The target, a TetR/AcrR family transcriptional regulator from Chitinophagaceae: MKLRDENKTDQIFKATLKLVKENGLSGITMQSVAKEAKIATGTLYIYFKNKESIITSLFDHCVKNSATIFFQHYDVSAPFKVGFHTIWSNIVQHRISRFEESIFIEQCFHSPYIDEETKTTLKKMFEPLLELLNRGKEQHIIKNIDSFWLTSFMIGTINEIAKRVTYFNKRLTKEVLDLNFQMCWDGIKA

The starting design, a 66-residue minibinder: SELEELLEKLKKYKKALKEYKEEYKKADKKDIQKRALLKIDIAVAEKKIKRTKKRYKEVKKEIKKQ

This is the structural model for those sequences.
Amino acid sequence: MKLRDENKTDQIFKATLKLVKENGLSGITMQSVAKEAKIATGTLYIYFKNKESIITSLFDHCVKNSATIFFQHYDVSAPFKVGFHTIWSNIVQHRISRFEESIFIEQCFHSPYIDEETKTTLKKMFEPLLELLNRGKEQHIIKNIDSFWLTSFMIGTINEIAKRVTYFNKRLTKEVLDLNFQMCWDGIKA
Amino acid sequence: SELEELLEKLKKYKKALKEYKEEYKKADKKDIQKRALLKIDIAVAEKKIKRTKKRYKEVKKEIKKQ
């Protein structure tokens, strides 16, 4: 019996991401995923038992992709603002270059398909950012408020920038990036 | 059988978990990206183990009701 093909899993994931972007998370079925992936429905069931298992596996995959990008070139020994700018810029880049993945993660967060255990995987993606923010608070560089609110502000504004760039075909020049970073910084600095 | 398949999956996931934990212990503490990726791999493996054990108990119980 032939083992699961890594290319087929990627095919299925890509199809699922497209369908979620177009029809929302609740609008996908095993049949629609198979059709979009250009495979037989029976073949899809070899890889995934049901819709929930596709969604859960894809979520874990997207979270890992996010962590790969978020912390590229992050130097924990750099001055706080430099380290923060690096992570901020990486998240913006992720939300634009992997927009479909970012939309999928967002929809999963509020869906009944993702249990609390799976949401814990998302939290682990942010641990190095939380550690950086805590250090900034301890050093009196940023506002001493609950990191839940700091990350809500930071991530929320980044997500909206990415949506505007993607849906309105806005150009994200270095000047626009610098302006948005400065607004974020002014919002969190002590 | 489904029980045999579940036991094979459990063995696979436990082996992966052990390997990820060893890699995490060895990872340079300043390599934030590598450590974050390993923490995610550990969490996913732990989740898969828990789900597989739960399914195994369910199937075994169903067989006993025959």
């Amino acid at each position: 019996m032939k083992l699961r093909d890594e290319n087929k899993t990627d095919q299925i994931f890509k199809a699922t991401l497209k369908l979620v972007k177009e029809n929302g998370l609740s609008g996908i079925t095993m049949q629609s995923v198979a059709k979009e992936a250009k495979i037989a429905t029976g073949t899809l069931y070899i890889y995934f038992k049901n819709k929930e298992s596709i969604i859960t596996s894809l979520f874990d995959h997207c979270v890992k992709n996010s962590a790969t990008i978020f912390f590229q070139h992050y130097d924990v020994s750099a001055p706080f603002k430099v380290g923060f700018h690096t992570i901020w810029s990486n998240i913006v880049q992720h939300r634009i270059s992997r927009f479909e993945e970012s939309i999928f993660i967002e929809q999963c967060f509020h869906s009944p398909y993702i249990d609390e255990e799976t949401k814990t995987t998302l939290k682990k993606m942010f641990e190095p950012l939380l550690e950086l923010l805590n250090r900034g608070k301890e050093q009196h560089i940023i506002k001493n408020i609950d990191s839940f609110w700091l990350t809500s502000f930071m991530i929320g504004t980044i997500n909206e920038i990415a949506k505007r760039v993607t849906y309105f075909n806005k150009r994200l020049t270095k000047e626009v990036l610098d302006l948005n970073f400065q607004m974020c910084w002014d919002g969190i600095k002590a | 059988s489904e029980l045999e398949e579940l036991l094979e999956k459990l063995k696979k996931y436990k082996k992966a978990l052990k390997e990820y934990k060893e890699e995490y212990k060895k990872a340079d503490k300043k390599d934030i990206q590598k450590r974050a990726l390993l923490k995610i791999d550990i969490a996913v493996a732990e989740k898969k183990i828990k789900r597989t054990k739960k399914r195994y108990k369910e199937v075994k119980k169903e067989i006993k009701k025959q």

The site on the target is mostly helical. It includes nonpolar and aromatic residues (V63, A67, F71, Y74, V76, M125, P128), threonines (T68, T118, T121) and charged residues (D60, K64, D115, E117, K124, E127). All structures and shifts in binding here come from computation, not experiment.

Each change is made to the working design, the best binder so far. At first this is the starting design, which has no reliable placement on the target.

## Design 1: A36E

Q: A36, in the binder's second helix, has no established contacts. How does A36E, which adds length and negative charge, fare?

A: It ranks lower and is dropped. The binder's placement is still uncertain, so contacts cannot explain the result.

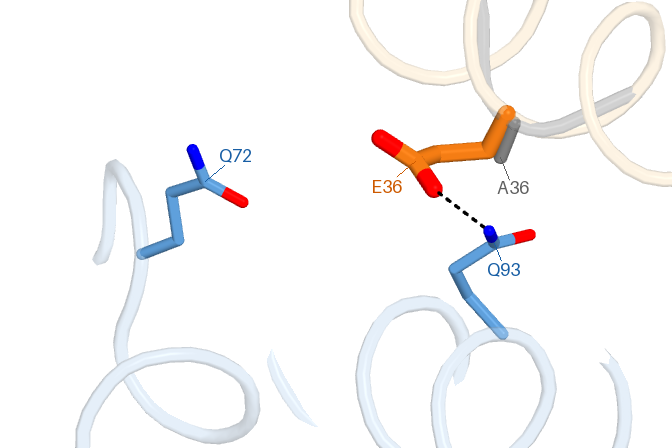
A36E near target Q72 and Q93, with the old binder overlaid on the new pose (old side chain gray, new orange, target residues blue). The close-ups each come from a single predicted structure, whose polar contacts are dashed; the text goes by what most predictions agree on, which may be fewer bonds.

## Design 2: I32F

Q: Binder I32, a turn earlier, also has no established partners. What comes of the larger, aromatic I32F?

A: The design is predicted to bind worse, so I32 stays. Again there is no dependable pose to suggest why.

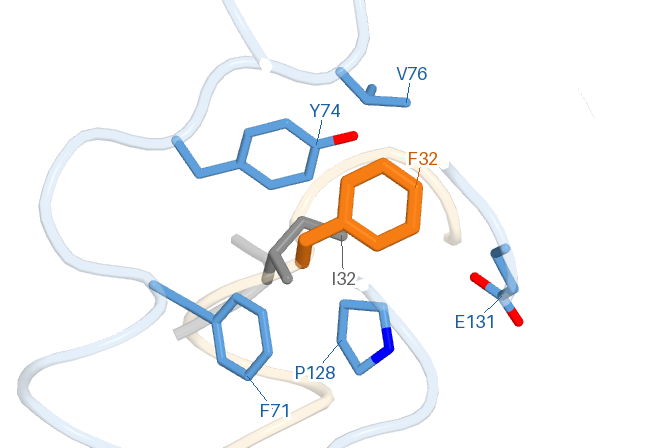
I32F with target F71, Y74, V76 and P128.

## Design 3: A36S

Q: A36S adds a hydroxyl to the binder's alanine, whose partners remain unknown. What happens?

A: It ranks higher and becomes the working design. The binder now takes a defined pose, with S36 against target F71. A compact, uncharged residue probably suits this spot better than glutamate, though the contact does not explain serine's advantage over alanine.

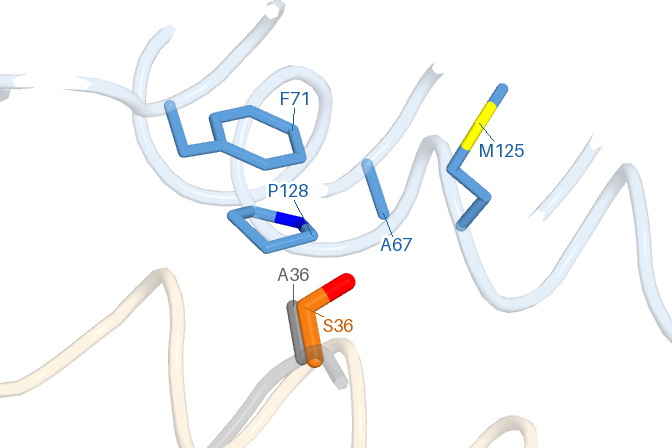
A36S with target A67, F71, M125 and P128.

## Design 4: R51S

Q: Farther along the second helix, binder R51 forms a salt bridge with target D115 and a hydrogen bond to T118. How does R51S compare?

A: It ranks far lower, and R51 is kept. The pose becomes uncertain, probably because serine has neither the charge nor the reach to maintain those links.

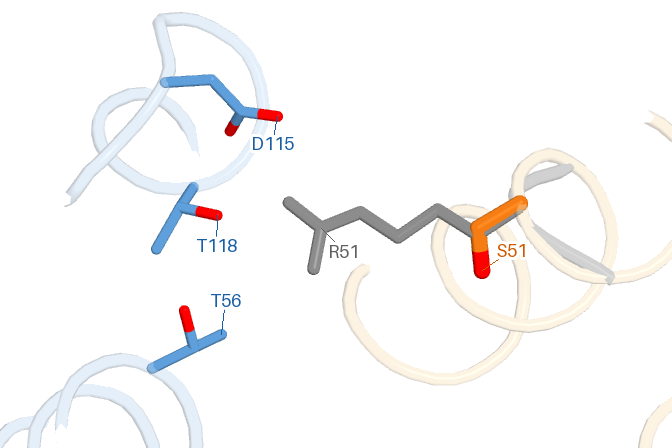
R51S overlaid on the earlier pose, near target D115 and T118.

## Design 5: I32F

Q: With S36 in place, binder I32 rests against target F71, Y74 and P128. What does I32F do in this setting?

A: Predicted binding is far worse, and the change is discarded. No reliable pose remains. The rigid ring may fit poorly where branched isoleucine sits.

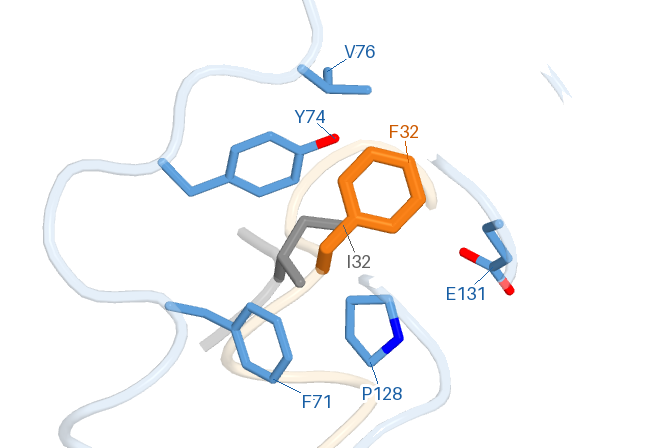
I32F beside target F71, Y74 and P128.

## Design 6: K30L

Q: K30, in the binder loop before the second helix, leans on target V76. What follows from the nonpolar K30L?

A: The design ranks far lower, so K30 remains. Its placement is now unclear. Leucine looks a natural partner for valine, so the old contact does not account for this; lysine's flexibility or charge may matter in the loop.

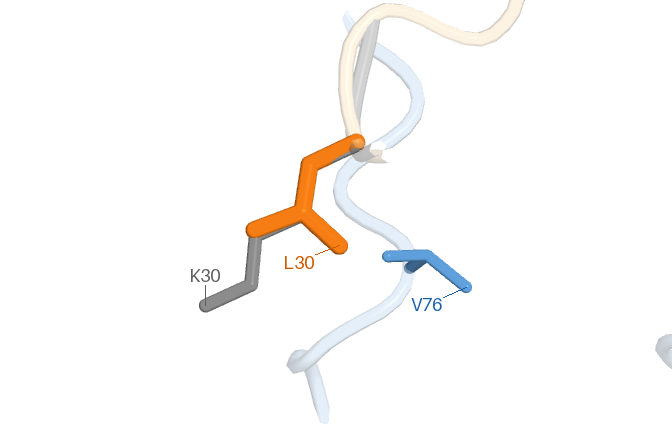
K30L overlaid on the earlier pose, beside target V76.

## Design 7: L37F

Q: L37, in the binder's second helix, touches target K64 and A67. How does the bulkier L37F do?

A: It is predicted to bind far worse, and leucine stays. The binder loses its defined pose, perhaps because the ring needs more room than the facing target helix allows.

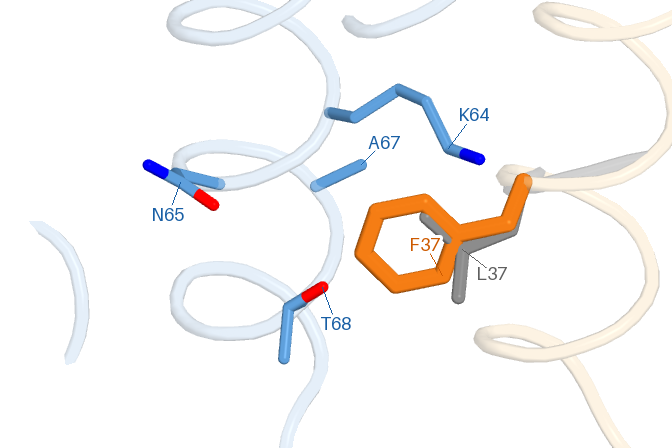
L37F overlaid on the earlier pose, near target K64, A67 and T68.

## Design 8: A43E

Q: Binder A43, partway along the same helix, just grazes target T121 and K124. What is the effect of A43E?

A: This change ranks far lower and is set aside. There is no trustworthy pose. Glutamate could in principle pair with target K124, but the space may admit only a small residue.

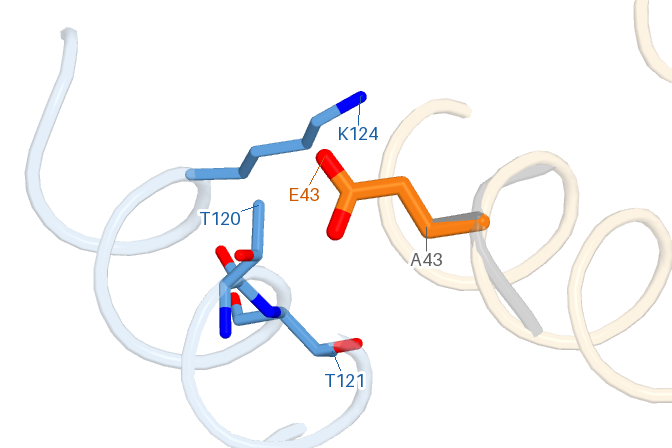
A43E overlaid on the earlier pose, near target T121 and K124.

## Design 9: I32Q

Q: I32Q puts a polar amide where the binder's isoleucine meets target F71, Y74 and P128. Where does it rank?

A: Far lower, so the working design keeps I32. The pose is unresolved. This largely nonpolar patch probably offers an amide little in return for the water it must shed.

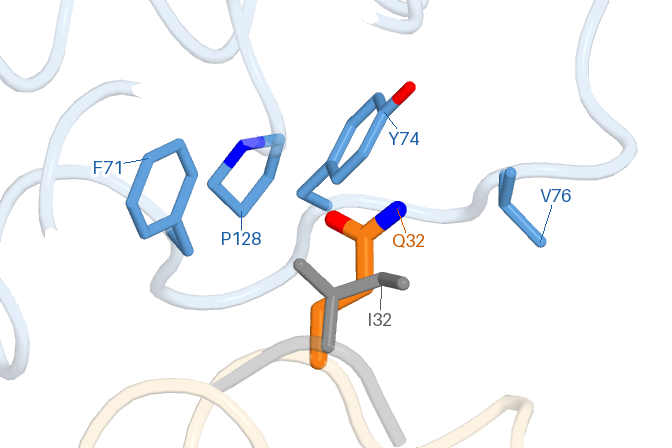
I32Q overlaid on the earlier pose, among target F71, Y74, V76 and P128.

## Design 10: K47R

Q: K47, in the binder's second helix, has a salt bridge to target D60 and a hydrogen bond to T118. K47R preserves the charge. What is the result?

A: The design is predicted to bind far better, and K47R joins A36S in the working design. R47 keeps the bridge to target D60, lies against E117 and T118, and hydrogen-bonds to T121. Its broad guanidinium group likely engages more of this polar surface than lysine's single amine can.

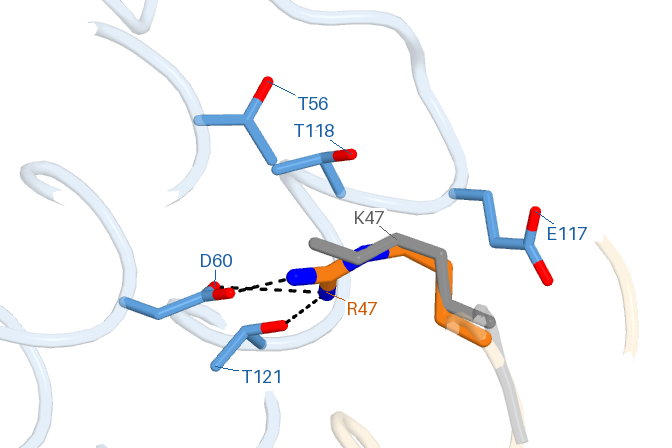
K47R with target D60, E117, T118 and T121.

## Design 11: R47E

Q: Binder R47 contacts target D60, E117, T118 and T121. What happens when R47E reverses its charge?

A: The design ranks far lower, and arginine is retained. The binder no longer settles into a clear position, plausibly because target D60 and E117 repel glutamate.

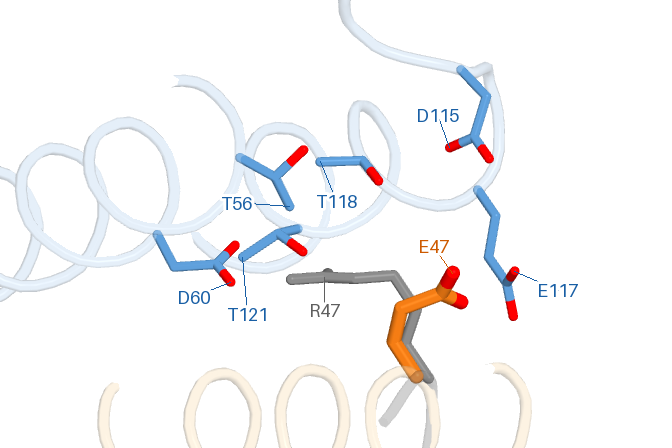
R47E overlaid on the earlier pose, near target D60, E117, T118 and T121.

## Design 12: I40V

Q: I40, in the binder's second helix, sits against target V63, K64 and M125. I40V removes one carbon. How does it compare?

A: Predicted binding is about the same, and the working design keeps I40. Valine touches the same three residues, which may explain the tolerance. Binder S36 gains a hydrogen bond to the target's M125 backbone and binder L37 gains contact with target A67, without a clear net benefit.

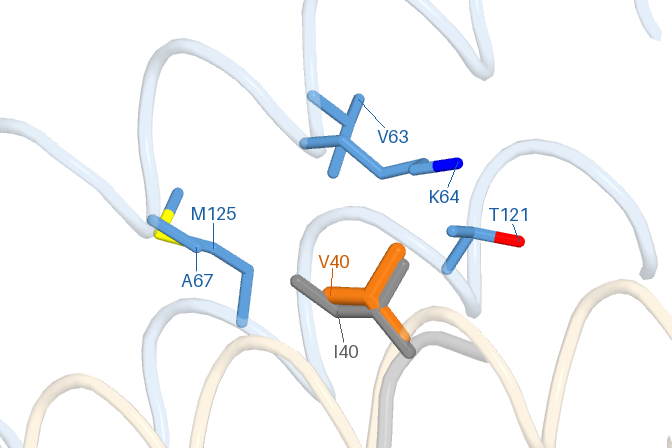
I40V with target V63, K64 and M125.

## Design 13: I32F

Q: In the working design carrying R47, binder I32 touches target F71, Y74, V76 and P128. How does I32F fare here?

A: It ranks far lower and is dropped. This time a pose holds: F32 meets target Y74, V76 and P128 but misses F71. Binder K50 also loses its salt bridge to target E117, while binder L37 gains contact with target A67. The ring may shift the helix, consistent with a poor fit in all three backgrounds.

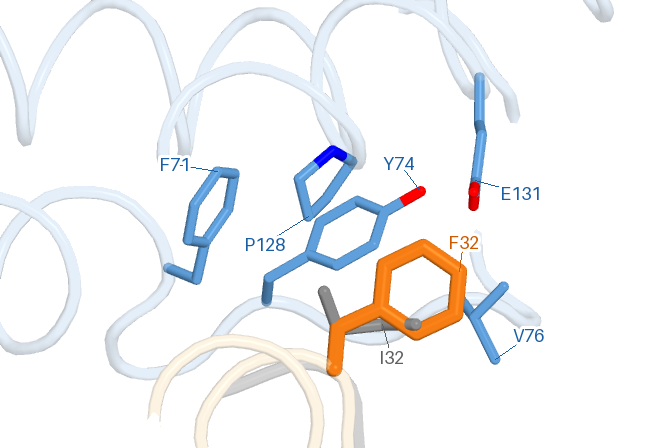
I32F among target F71, Y74, V76 and P128.

## Design 14: R47M

Q: Binder R47 pairs with target D60 and contacts E117, T118 and T121. What does the long, uncharged side chain of R47M do?

A: The binder is predicted to bind far worse, so R47 stays. No dependable pose emerges. Taken with lysine and glutamate, methionine suggests that this position needs positive charge and hydrogen-bond donors as well as length.

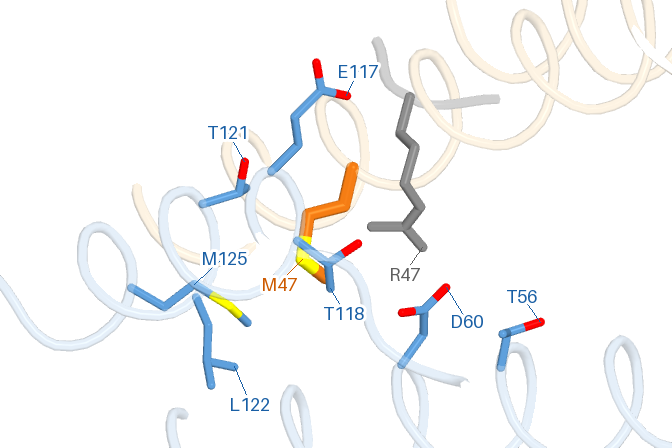
R47M with target D60, E117, T118 and T121.

## Design 15: V44A

Q: Binder V44, a turn before R47, rests on target D60. What comes of trimming it with V44A?

A: The result ranks far lower, and valine is kept. The placement becomes uncertain. Valine's two extra methyl groups may supply needed packing beside the salt bridge from binder R47 to target D60.

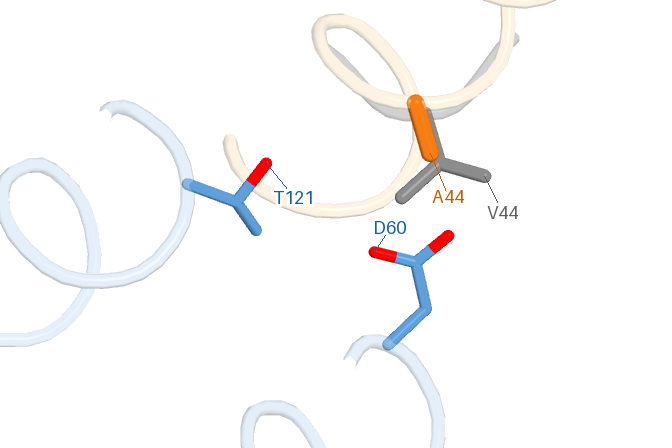
V44A with target D60 and T121.

## Design 16: K9F

Q: K9, in the binder's first helix, makes no consistent contact with the target. How does the aromatic K9F rank?

A: It is about level with the working design and is not adopted. F9 makes no lasting contact either, which is probably why the change matters so little.

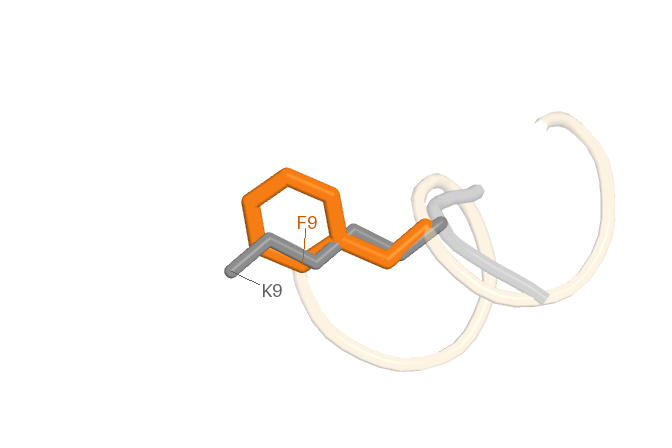
K9F, with no target residue close enough to draw.

## Design 17: S36V

Q: Binder S36 lies against target F71. S36V makes it branched and nonpolar. What is the outcome?

A: The design ranks higher, and the change is kept. V36 touches target M125 and P128 as well as F71, although binder I40 loses contact with target V63. Valine likely fills this nonpolar spot more fully than alanine or serine, without glutamate's length and charge.

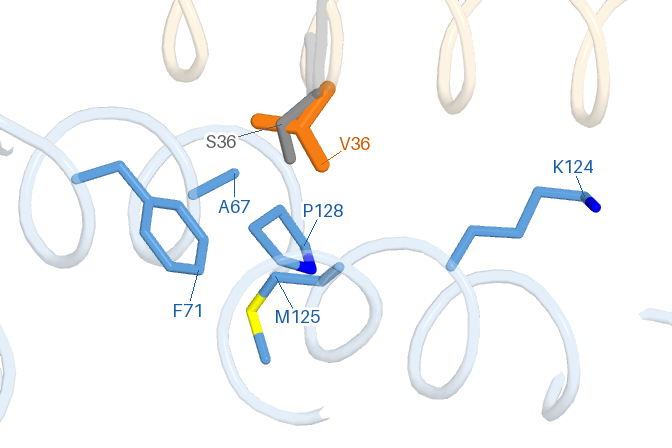
S36V with target F71, M125 and P128.

## What the target wants

Design 17 is the best overall. It carries A36V and K47R relative to the start, ranks far higher and has a confidently predicted interface.

Its sequence: SELEELLEKLKKYKKALKEYKEEYKKADKKDIQKRVLLKIDIAVAERKIKRTKKRYKEVKKEIKKQ

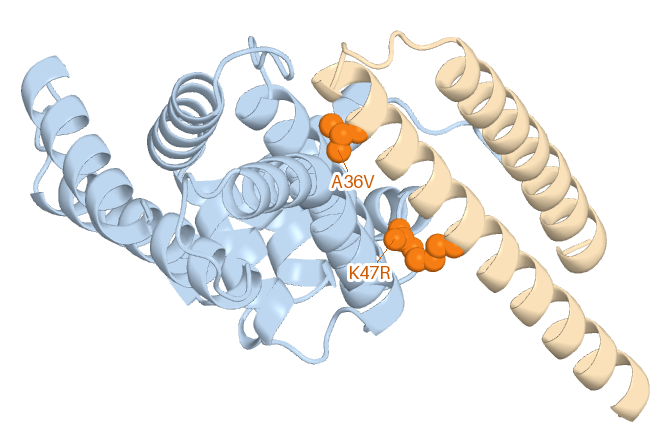
The final complex, with the target pale blue, the binder pale orange and the changed side chains V36 and R47 as orange spheres.

The predictions favor a binder whose second helix spans a nonpolar patch and an acidic one. Against target F71, M125 and P128, they favor branched aliphatic residues: isoleucine at binder position 32 and valine at 36. Against the acidic patch they favor arginines, with binder R47 reaching target D60 and T121, and binder R51 reaching target D115 and T118.

Between the patches, size appears to matter. The preferred binder residues are leucine at 37, isoleucine or valine at 40, alanine at 43 and valine at 44, with lysine at 30 in the preceding loop. Binder K39, D41 and K50 form salt bridges with target E127, K64 and E117 respectively, and binder Q33 hydrogen-bonds to the target's T68 backbone, though no change tests these four.

In the binder, the predictions disfavor phenylalanine at 32 or 37, glutamine at 32, glutamate at 36 or 43, leucine at 30, alanine at 44, and loss of the positive charge at 47 or 51.